Tuning a nanobody against a KTSC domain

A histidine on a helix, flanked by aromatic side chains and charged neighbours, marks this site on a KTSC domain-containing protein from Alphaproteobacteria. All structures and outcomes here are computed rather than measured, with binding judged from predicted interfaces.

Target: MHVDSEAIEDIDYEARRKRLLVRFTSGERYAYADVPGEVHRSFLDADSKGRFFHQHIDGRYRYERLRG

Starting nanobody: QVQLVESGGGLVQTGDSLRLSCAASGRTSSISNMGWFRQAPGKERELVAAIGAAPGLAYYADFAKGRFTISRDNAKNMLYLRMSSLKPEDTAVYYCAAKRPGRAGLGPENYAYWGQGTQVTVSS

Computed backbone of the complex, before any changes:
């Protein structure tokens, strides 16, 4: 059984702040700082959101966990 | 300085389960993502599974999906790999690895800290 990372529910981006917002299926939300618009667009176009997240985002950008 | 020490390897039979553990010590605030890699004789080191610090999102290589589960206990500085339905082709040295903050990527070149490895041998 192959499970691609289906753990990402929503992706939003605040272009003026370069702030990438990700909501995970756990219910947790995170904000990633200084994410270029190109990275956001590539994220939306990726065949596997989970793989893209691990390959290009996770560990690269400063982040904060959001309430709710 | 971060030290990673794996344990739980051994000789098992096809179909068995095994749980690997990795204890991290030292400057653990210098650790972001962690992962398990494996290397069989004559082969390149390959990713088995990776897990982020926050969120604790897991990623699995295709051969591991459905059989292996990575987990992480940040309070205890432990990383785990539960392996089930083991096959002879899973025979390898398994390495715990950890990244510094600021580095993305799934390949071994992105990991700064490595354990010495634990042998897993799966017999027919």
């Amino acid at each position: 059984m192959h499970v691609d990372s289906e753990a990402i529910e929503d992706i939003d981006y605040e272009a003026r702040r370069k702030r990438l917002l990700v909501r995970f299926t756990s219910g947790e939300r995170y904000a990633y700082a200084d994410v270029p618009g190109e990275v956001h667009r590539s994220f939306l176009d990726a065949d596997s959101k989970g793989r893209f997240f691990h390959q290009h985002i996770d560990g690269r950008y400063r982040y904060e966990r959001l309430r709710g | 300085q971060v030290q990673l020490v794996e344990s739980g390897g051994g000789l098992v039979q096809t179909g068995d389960s095994l749980r690997l553990s990795c204890a991290a010590s030292g400057r653990t605030s210098s650790i972001s993502n962690m992962g398990w890699f494996r290397q069989a004789p004559g082969k390149e080191r390959e990713l088995v599974a990776a897990i982020g610090a926050a969120p604790g999102l897991a990623y699995y290589a295709d051969f591991a999906k459905g059989r292996f589960t990575i987990s992480r206990d940040n309070a205890k500085n432990m990383l785990y790999l539960r392996m089930s339905s083991l096959k002879p082709e899973d025979t390898a040295v398994y390495y715990c690895a950890a990244k510094r903050p600021g580095r993305a990527g799934l390949g071994p070149e992105n990991y700064a800290y490595w354990g010495q490895g634990t042998q897993v041998t799966v017999s027919s």

Numbering runs sequentially along each chain, without an antibody scheme. The histidine is target H54, which the starting binder approaches with its CDR2 and CDR3 loops, while CDR1 reaches target D58. Replacements are always in the binder. Each step is made from, and compared with, the best design so far, called the reference.

1. What does G52F+L57G do in CDR2? It gives a poorer predicted binder. The original L57 rests against target A7, F24, F53 and H54, while G52 only grazes target D58. The variant cannot be placed reliably. Removing the leucine's hydrophobic surface could be costly, as could adding a ring where there was no side chain.

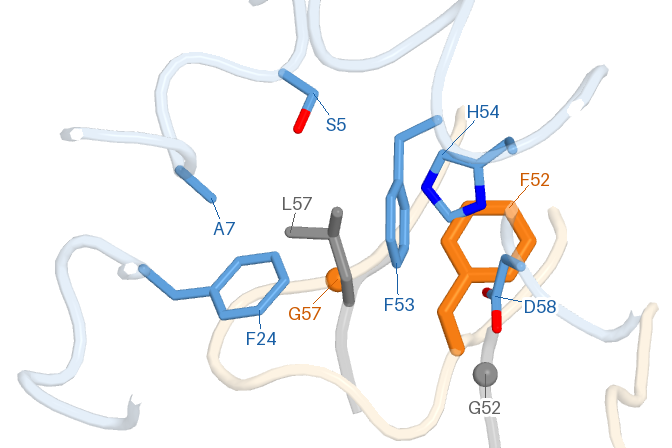
L57G and G52F overlaid on the earlier pose near target A7, F24, F53, H54 and D58, with old side chains gray, new ones orange and target residues blue. Each close-up shows one of several predicted models, with close polar atoms joined by dashes; the text follows the consensus of the predictions, so the two can differ.

2. How does N33Y+G102M fare? Predicted affinity decreases. Binder N33 in CDR1 hydrogen-bonds to target D58, and G102 in CDR3 pairs its backbone with target G59. No dependable pose emerges, so it is only an inference that the larger side chains disturb these short-range bonds.

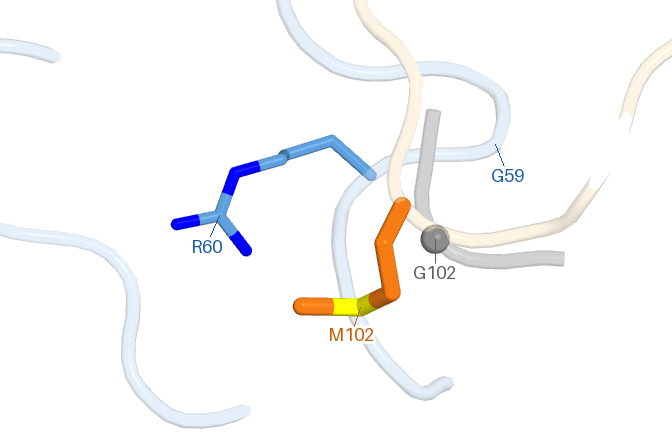
G102M overlaid on the earlier pose beside target G59 and R60.

3. What follows from G105Q+L106T in CDR3? The modelled interaction gets weaker. Binder G105 makes backbone hydrogen bonds with target H54 and Q55, and L106 lies against target R51 and H54. The new arrangement is uncertain, but glutamine may hinder that close approach, and threonine offers less nonpolar surface.

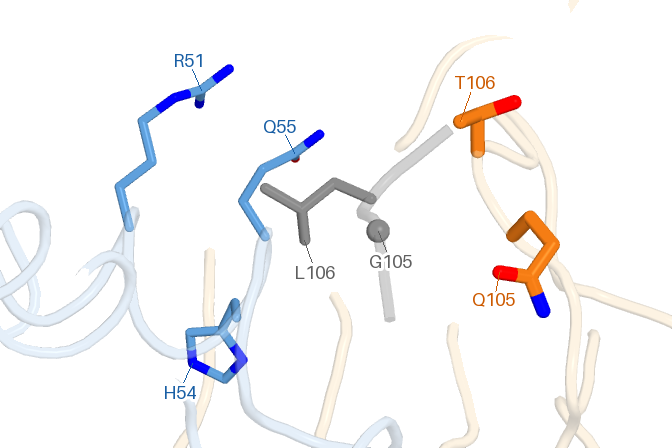
L106T and G105Q overlaid on the earlier pose near target R51, H54 and Q55.

4. What about A54S+K99D? This design is expected to be a weaker binder, and its placement is unresolved. Binder A54 in CDR2 touches target Y63, where a hydroxyl may suit less well than a methyl. K99 in CDR3 has no steady contact, though aspartate there could repel nearby target D58.

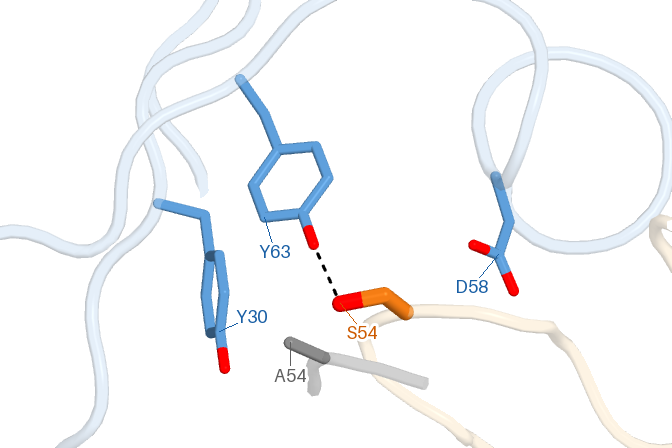
A54S with target Y30, D58 and Y63.

5. How does CDR3 respond to R103T+A104W? Predicted affinity falls. Binder R103 bonds through its backbone to target G59, and A104 sits against target H56. Tryptophan may be too large for alanine's spot, but without a trustworthy pose neither replacement can be singled out.

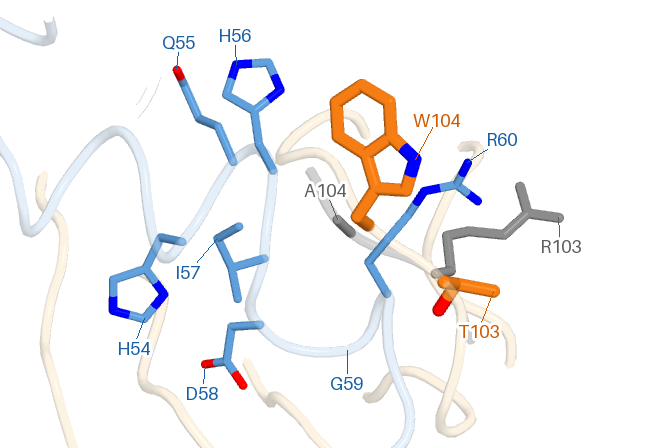
A104W and R103T beside the target stretch from H54 to R60.

6. Where does A54M+G102K lead? To a poorer predicted binder, with no settled position on the target. Long side chains replace the binder's methyl at target Y63 and its glycine at target G59. Either place may be short of room, and the reference is still the starting design.

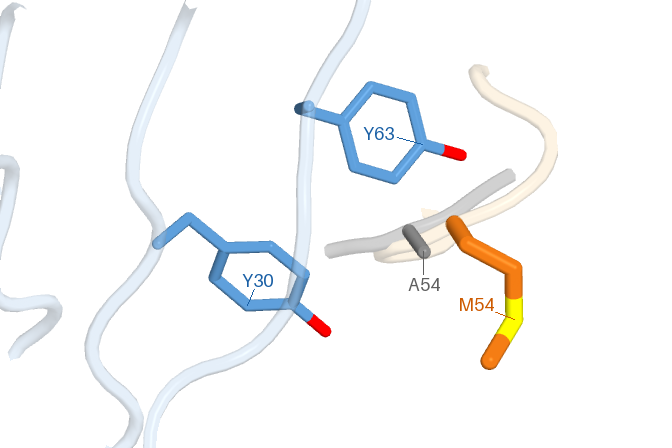
A54M with target Y30 and Y63.

7. What happens with A53K+A58P in CDR2? The result is a far better predicted binder, and both replacements enter the reference. Binder K53 brushes target Y63, where alanine had no steady contact. P58 keeps the backbone hydrogen bond to target H54, and binder N33 now also leans on target D58. These small changes hardly explain so large a gain; proline may stiffen the loop in a useful shape, but its share is not isolated.

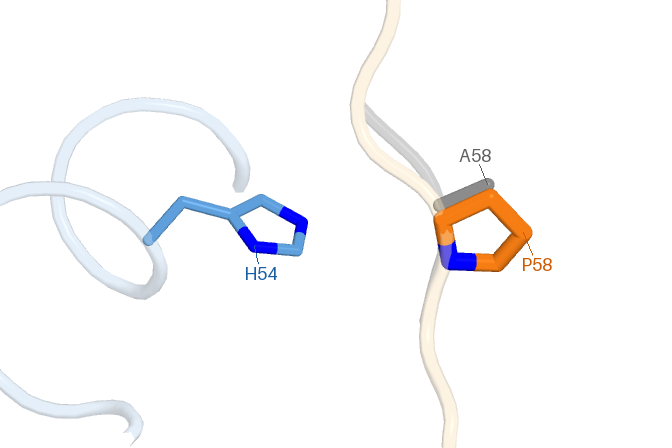
A58P next to target H54.

8. What is the effect of N33K+K99L? Predicted affinity increases, and both are carried forward. Binder N33 hydrogen-bonded to the backbone of target D58. The longer, positive K33 forms a salt bridge with D58 and hydrogen-bonds to the side chain and backbone of target H54. L99 lightly touches target D58 and G59, where lysine had no steady contact. Binder G105 gains a backbone bond to target H54, while P58 loses its own, and G102 and R103 lose theirs to target G59. The new lysine's polar contacts plausibly outweigh those losses.

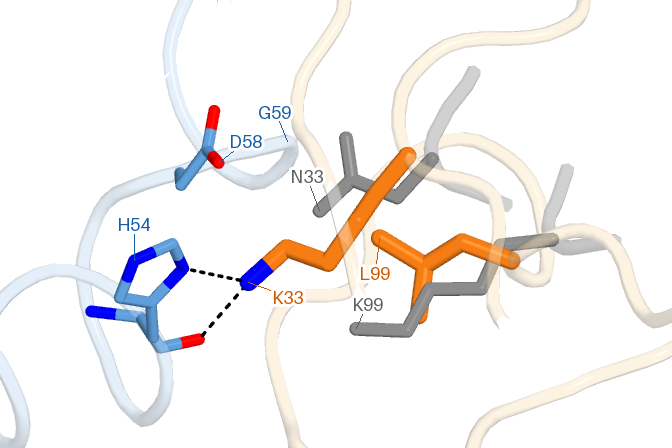
N33K and K99L with target H54, D58 and G59.

9. What comes of S32T+G52I? The modelled interaction gets much weaker. In CDR1, T32 loses the serine's faint contact with target G59. I52 presses on target F53, H54 and D58, but binder K33 loses a hydrogen bond to H54 and its close fit against D58. Binder A104 also shifts from target H56 to G59 and R60. The added bulk seems to displace more valuable contacts than it makes.

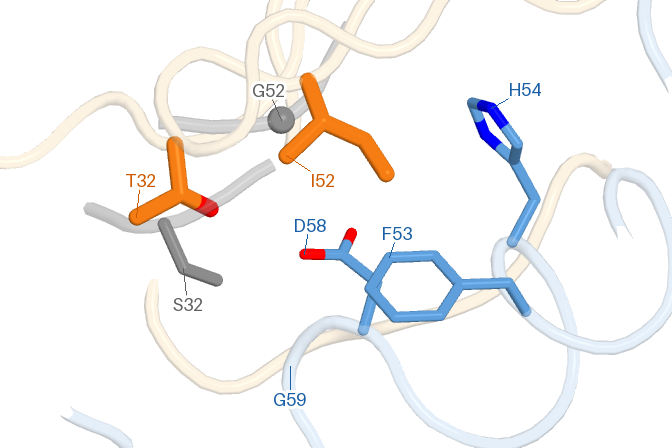
G52I and S32T with target F53, H54, D58 and G59.

10. How does S29F+K33N compare? It is expected to be a much weaker binder. Position 29 in CDR1 has no steady target contact before or after. Binder N33 hydrogen-bonds to target D58 but gives up the salt bridge and the bonds to target H54. That loss is the likelier cause, although an indirect effect of F29 remains possible.

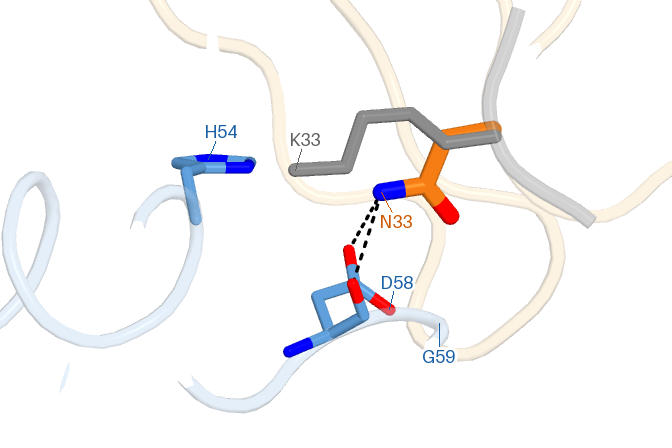
K33N with target H54, D58 and G59.

11. What does A54V+L57I do to CDR2? Predicted affinity drops sharply. Binder V54 meets target Y30 and Y63, as the alanine now does. I57 keeps target A7 and H54, trades F53 for F24, and adds a backbone hydrogen bond to H54. The contacts do not explain the drop; both newcomers branch near the backbone, which might strain the loop.

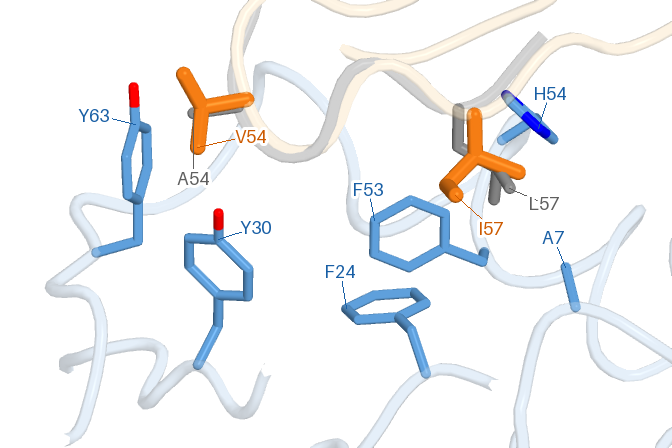
L57I and A54V with target A7, F24, Y30, F53, H54 and Y63.

12. And L57I+L106N? This is a far poorer predicted binder, with no reliable docking. In the reference, binder L57 covers target A7, F53 and H54, and L106 covers target H54 and Q55. Reshaping one leucine and making the other polar may loosen the hydrophobic contact around the histidine.

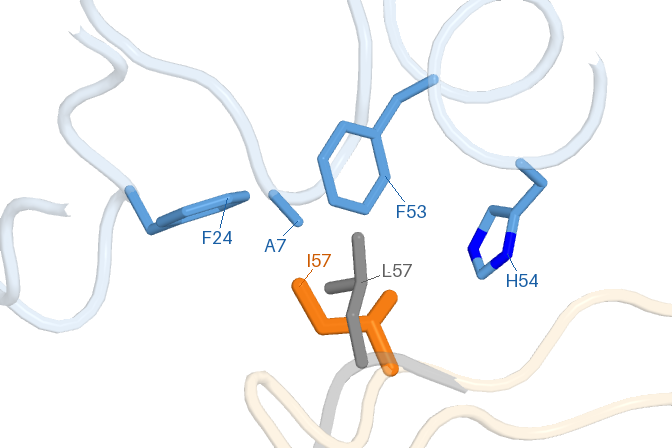
L57I with target A7, F24, F53 and H54.

13. What does R103L+L106F bring to CDR3? A large decrease in predicted affinity. Binder L103 skims target D58, G59 and R60 just as arginine did. F106 adds target R51 to the leucine's contacts, yet binder K33 and G105 each lose a hydrogen bond to target H54. The ring may unsettle the fit around that histidine.

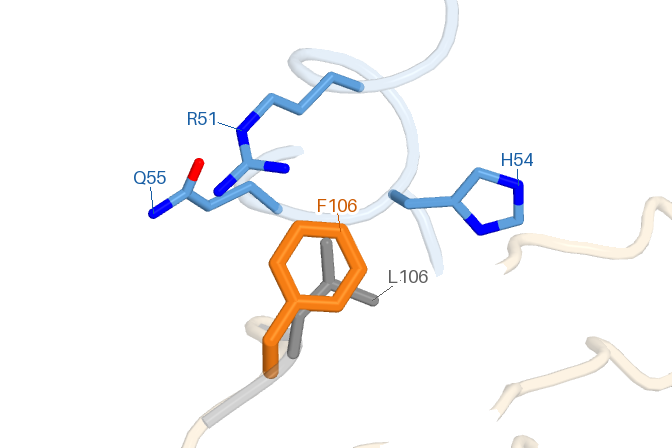
L106F with target R51, H54 and Q55.

14. How does A54T+P55S turn out? The modelled interaction becomes far weaker, and the pose is indeterminate. In the reference, binder A54 and P55 nestle among target F24, Y30, F53 and Y63. Hydroxyl groups probably suit this aromatic patch poorly, and losing proline also frees the backbone.

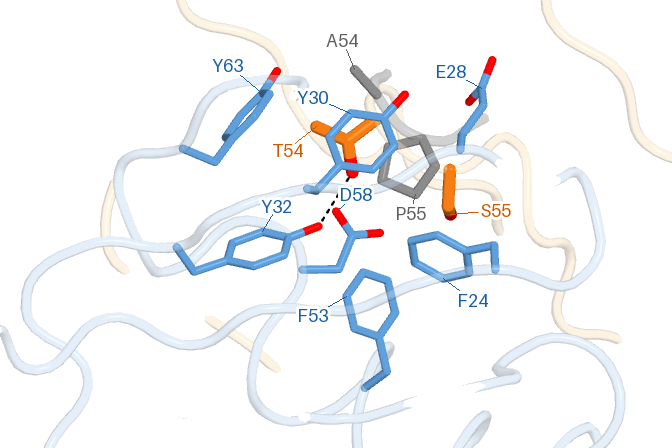
P55S and A54T with target F24, Y30, F53, Y63 and their neighbours.

15. What results from Y59H+L106V? The design is expected to be a much weaker binder. Binder Y59 in CDR2 hydrogen-bonds to target R51 and lies against R51 and H54, while L106 also covers H54. Both replacements are shorter and may fall short of the helix, though the model cannot place the variant with confidence.

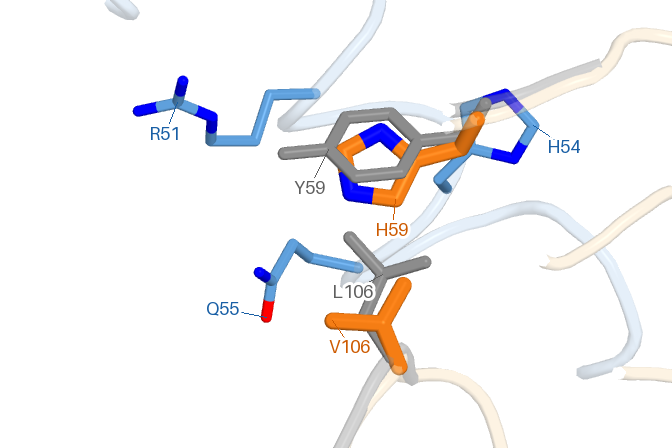
Y59H and L106V with target R51, H54 and Q55.

16. What changes with G56Q+R103Q? The modelled interaction gets stronger, and the pair joins the reference. Binder position 56 in CDR2 has no steady contact either way, and Q103 skims target D58, G59 and R60 as arginine did. Binder P55 even loses target F53, so contacts do not account for the gain. Removing a positive charge near target R60 might help, but step 13 also removes it, so that is evidently no guarantee.

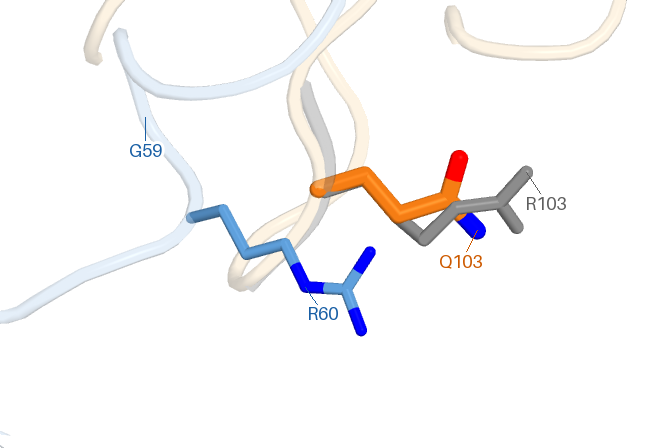
R103Q beside target G59 and R60.

17. How does A54L+L106Y perform? It is a far poorer predicted binder, with no credible pose. Binder A54 fits against target Y30 and Y63, and L106 against target H54 and Q55. Both replacements are larger, and either may overfill its place.

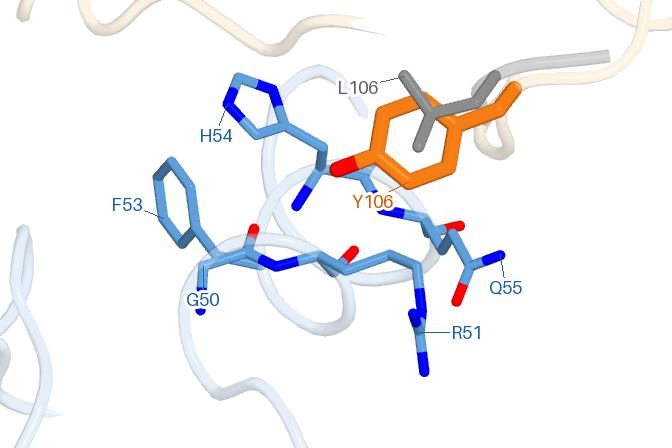
L106Y overlaid on the earlier pose near target R51, F53, H54 and Q55.

The best design is the reference from step 16, carrying N33K+A53K+G56Q+A58P+K99L+R103Q. It has a confidently modelled interface and is a far better predicted binder than the start.

Final nanobody: QVQLVESGGGLVQTGDSLRLSCAASGRTSSISKMGWFRQAPGKERELVAAIGKAPQLPYYADFAKGRFTISRDNAKNMLYLRMSSLKPEDTAVYYCAALRPGQAGLGPENYAYWGQGTQVTVSS

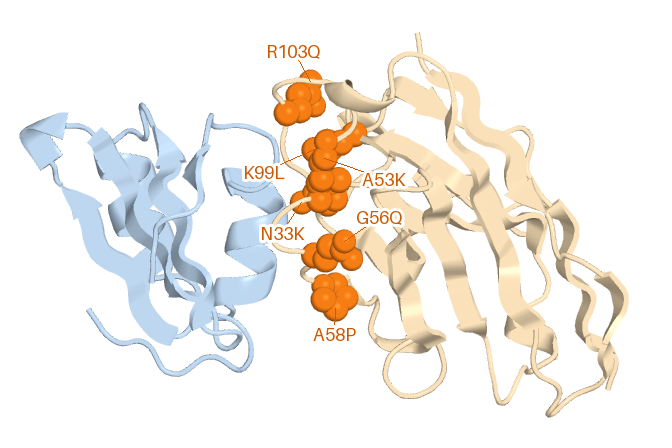
The final complex, target pale blue and binder pale orange, with side chains that differ from the start as orange spheres.

The predictions favor a binder that surrounds target H54. At binder position 33 they favor lysine, long enough to reach H54 and charged to pair with target D58. The target's aromatic patch suits compact nonpolar residues: binder A54 against Y30 and Y63, P55 against F24 and Y30, and L57 against A7, F24, F53 and H54. Along the helix, binder Y59 and L106 cover target H54, small A104 meets target H56 and I57, and G105 brings its backbone within hydrogen-bonding distance of H54. The favored pairs A53K+A58P and G56Q+R103Q lie outside these main contacts and may act indirectly.

The predictions argue against bulk at binder position 52, against anything larger or more polar than alanine at 54, and against exchanging the leucines at 57 and 106, even for similar residues. Since replacements come in pairs, these lessons rest on recurring patterns. Above all, extra contact is not favored when it costs the hydrogen bonds to target H54.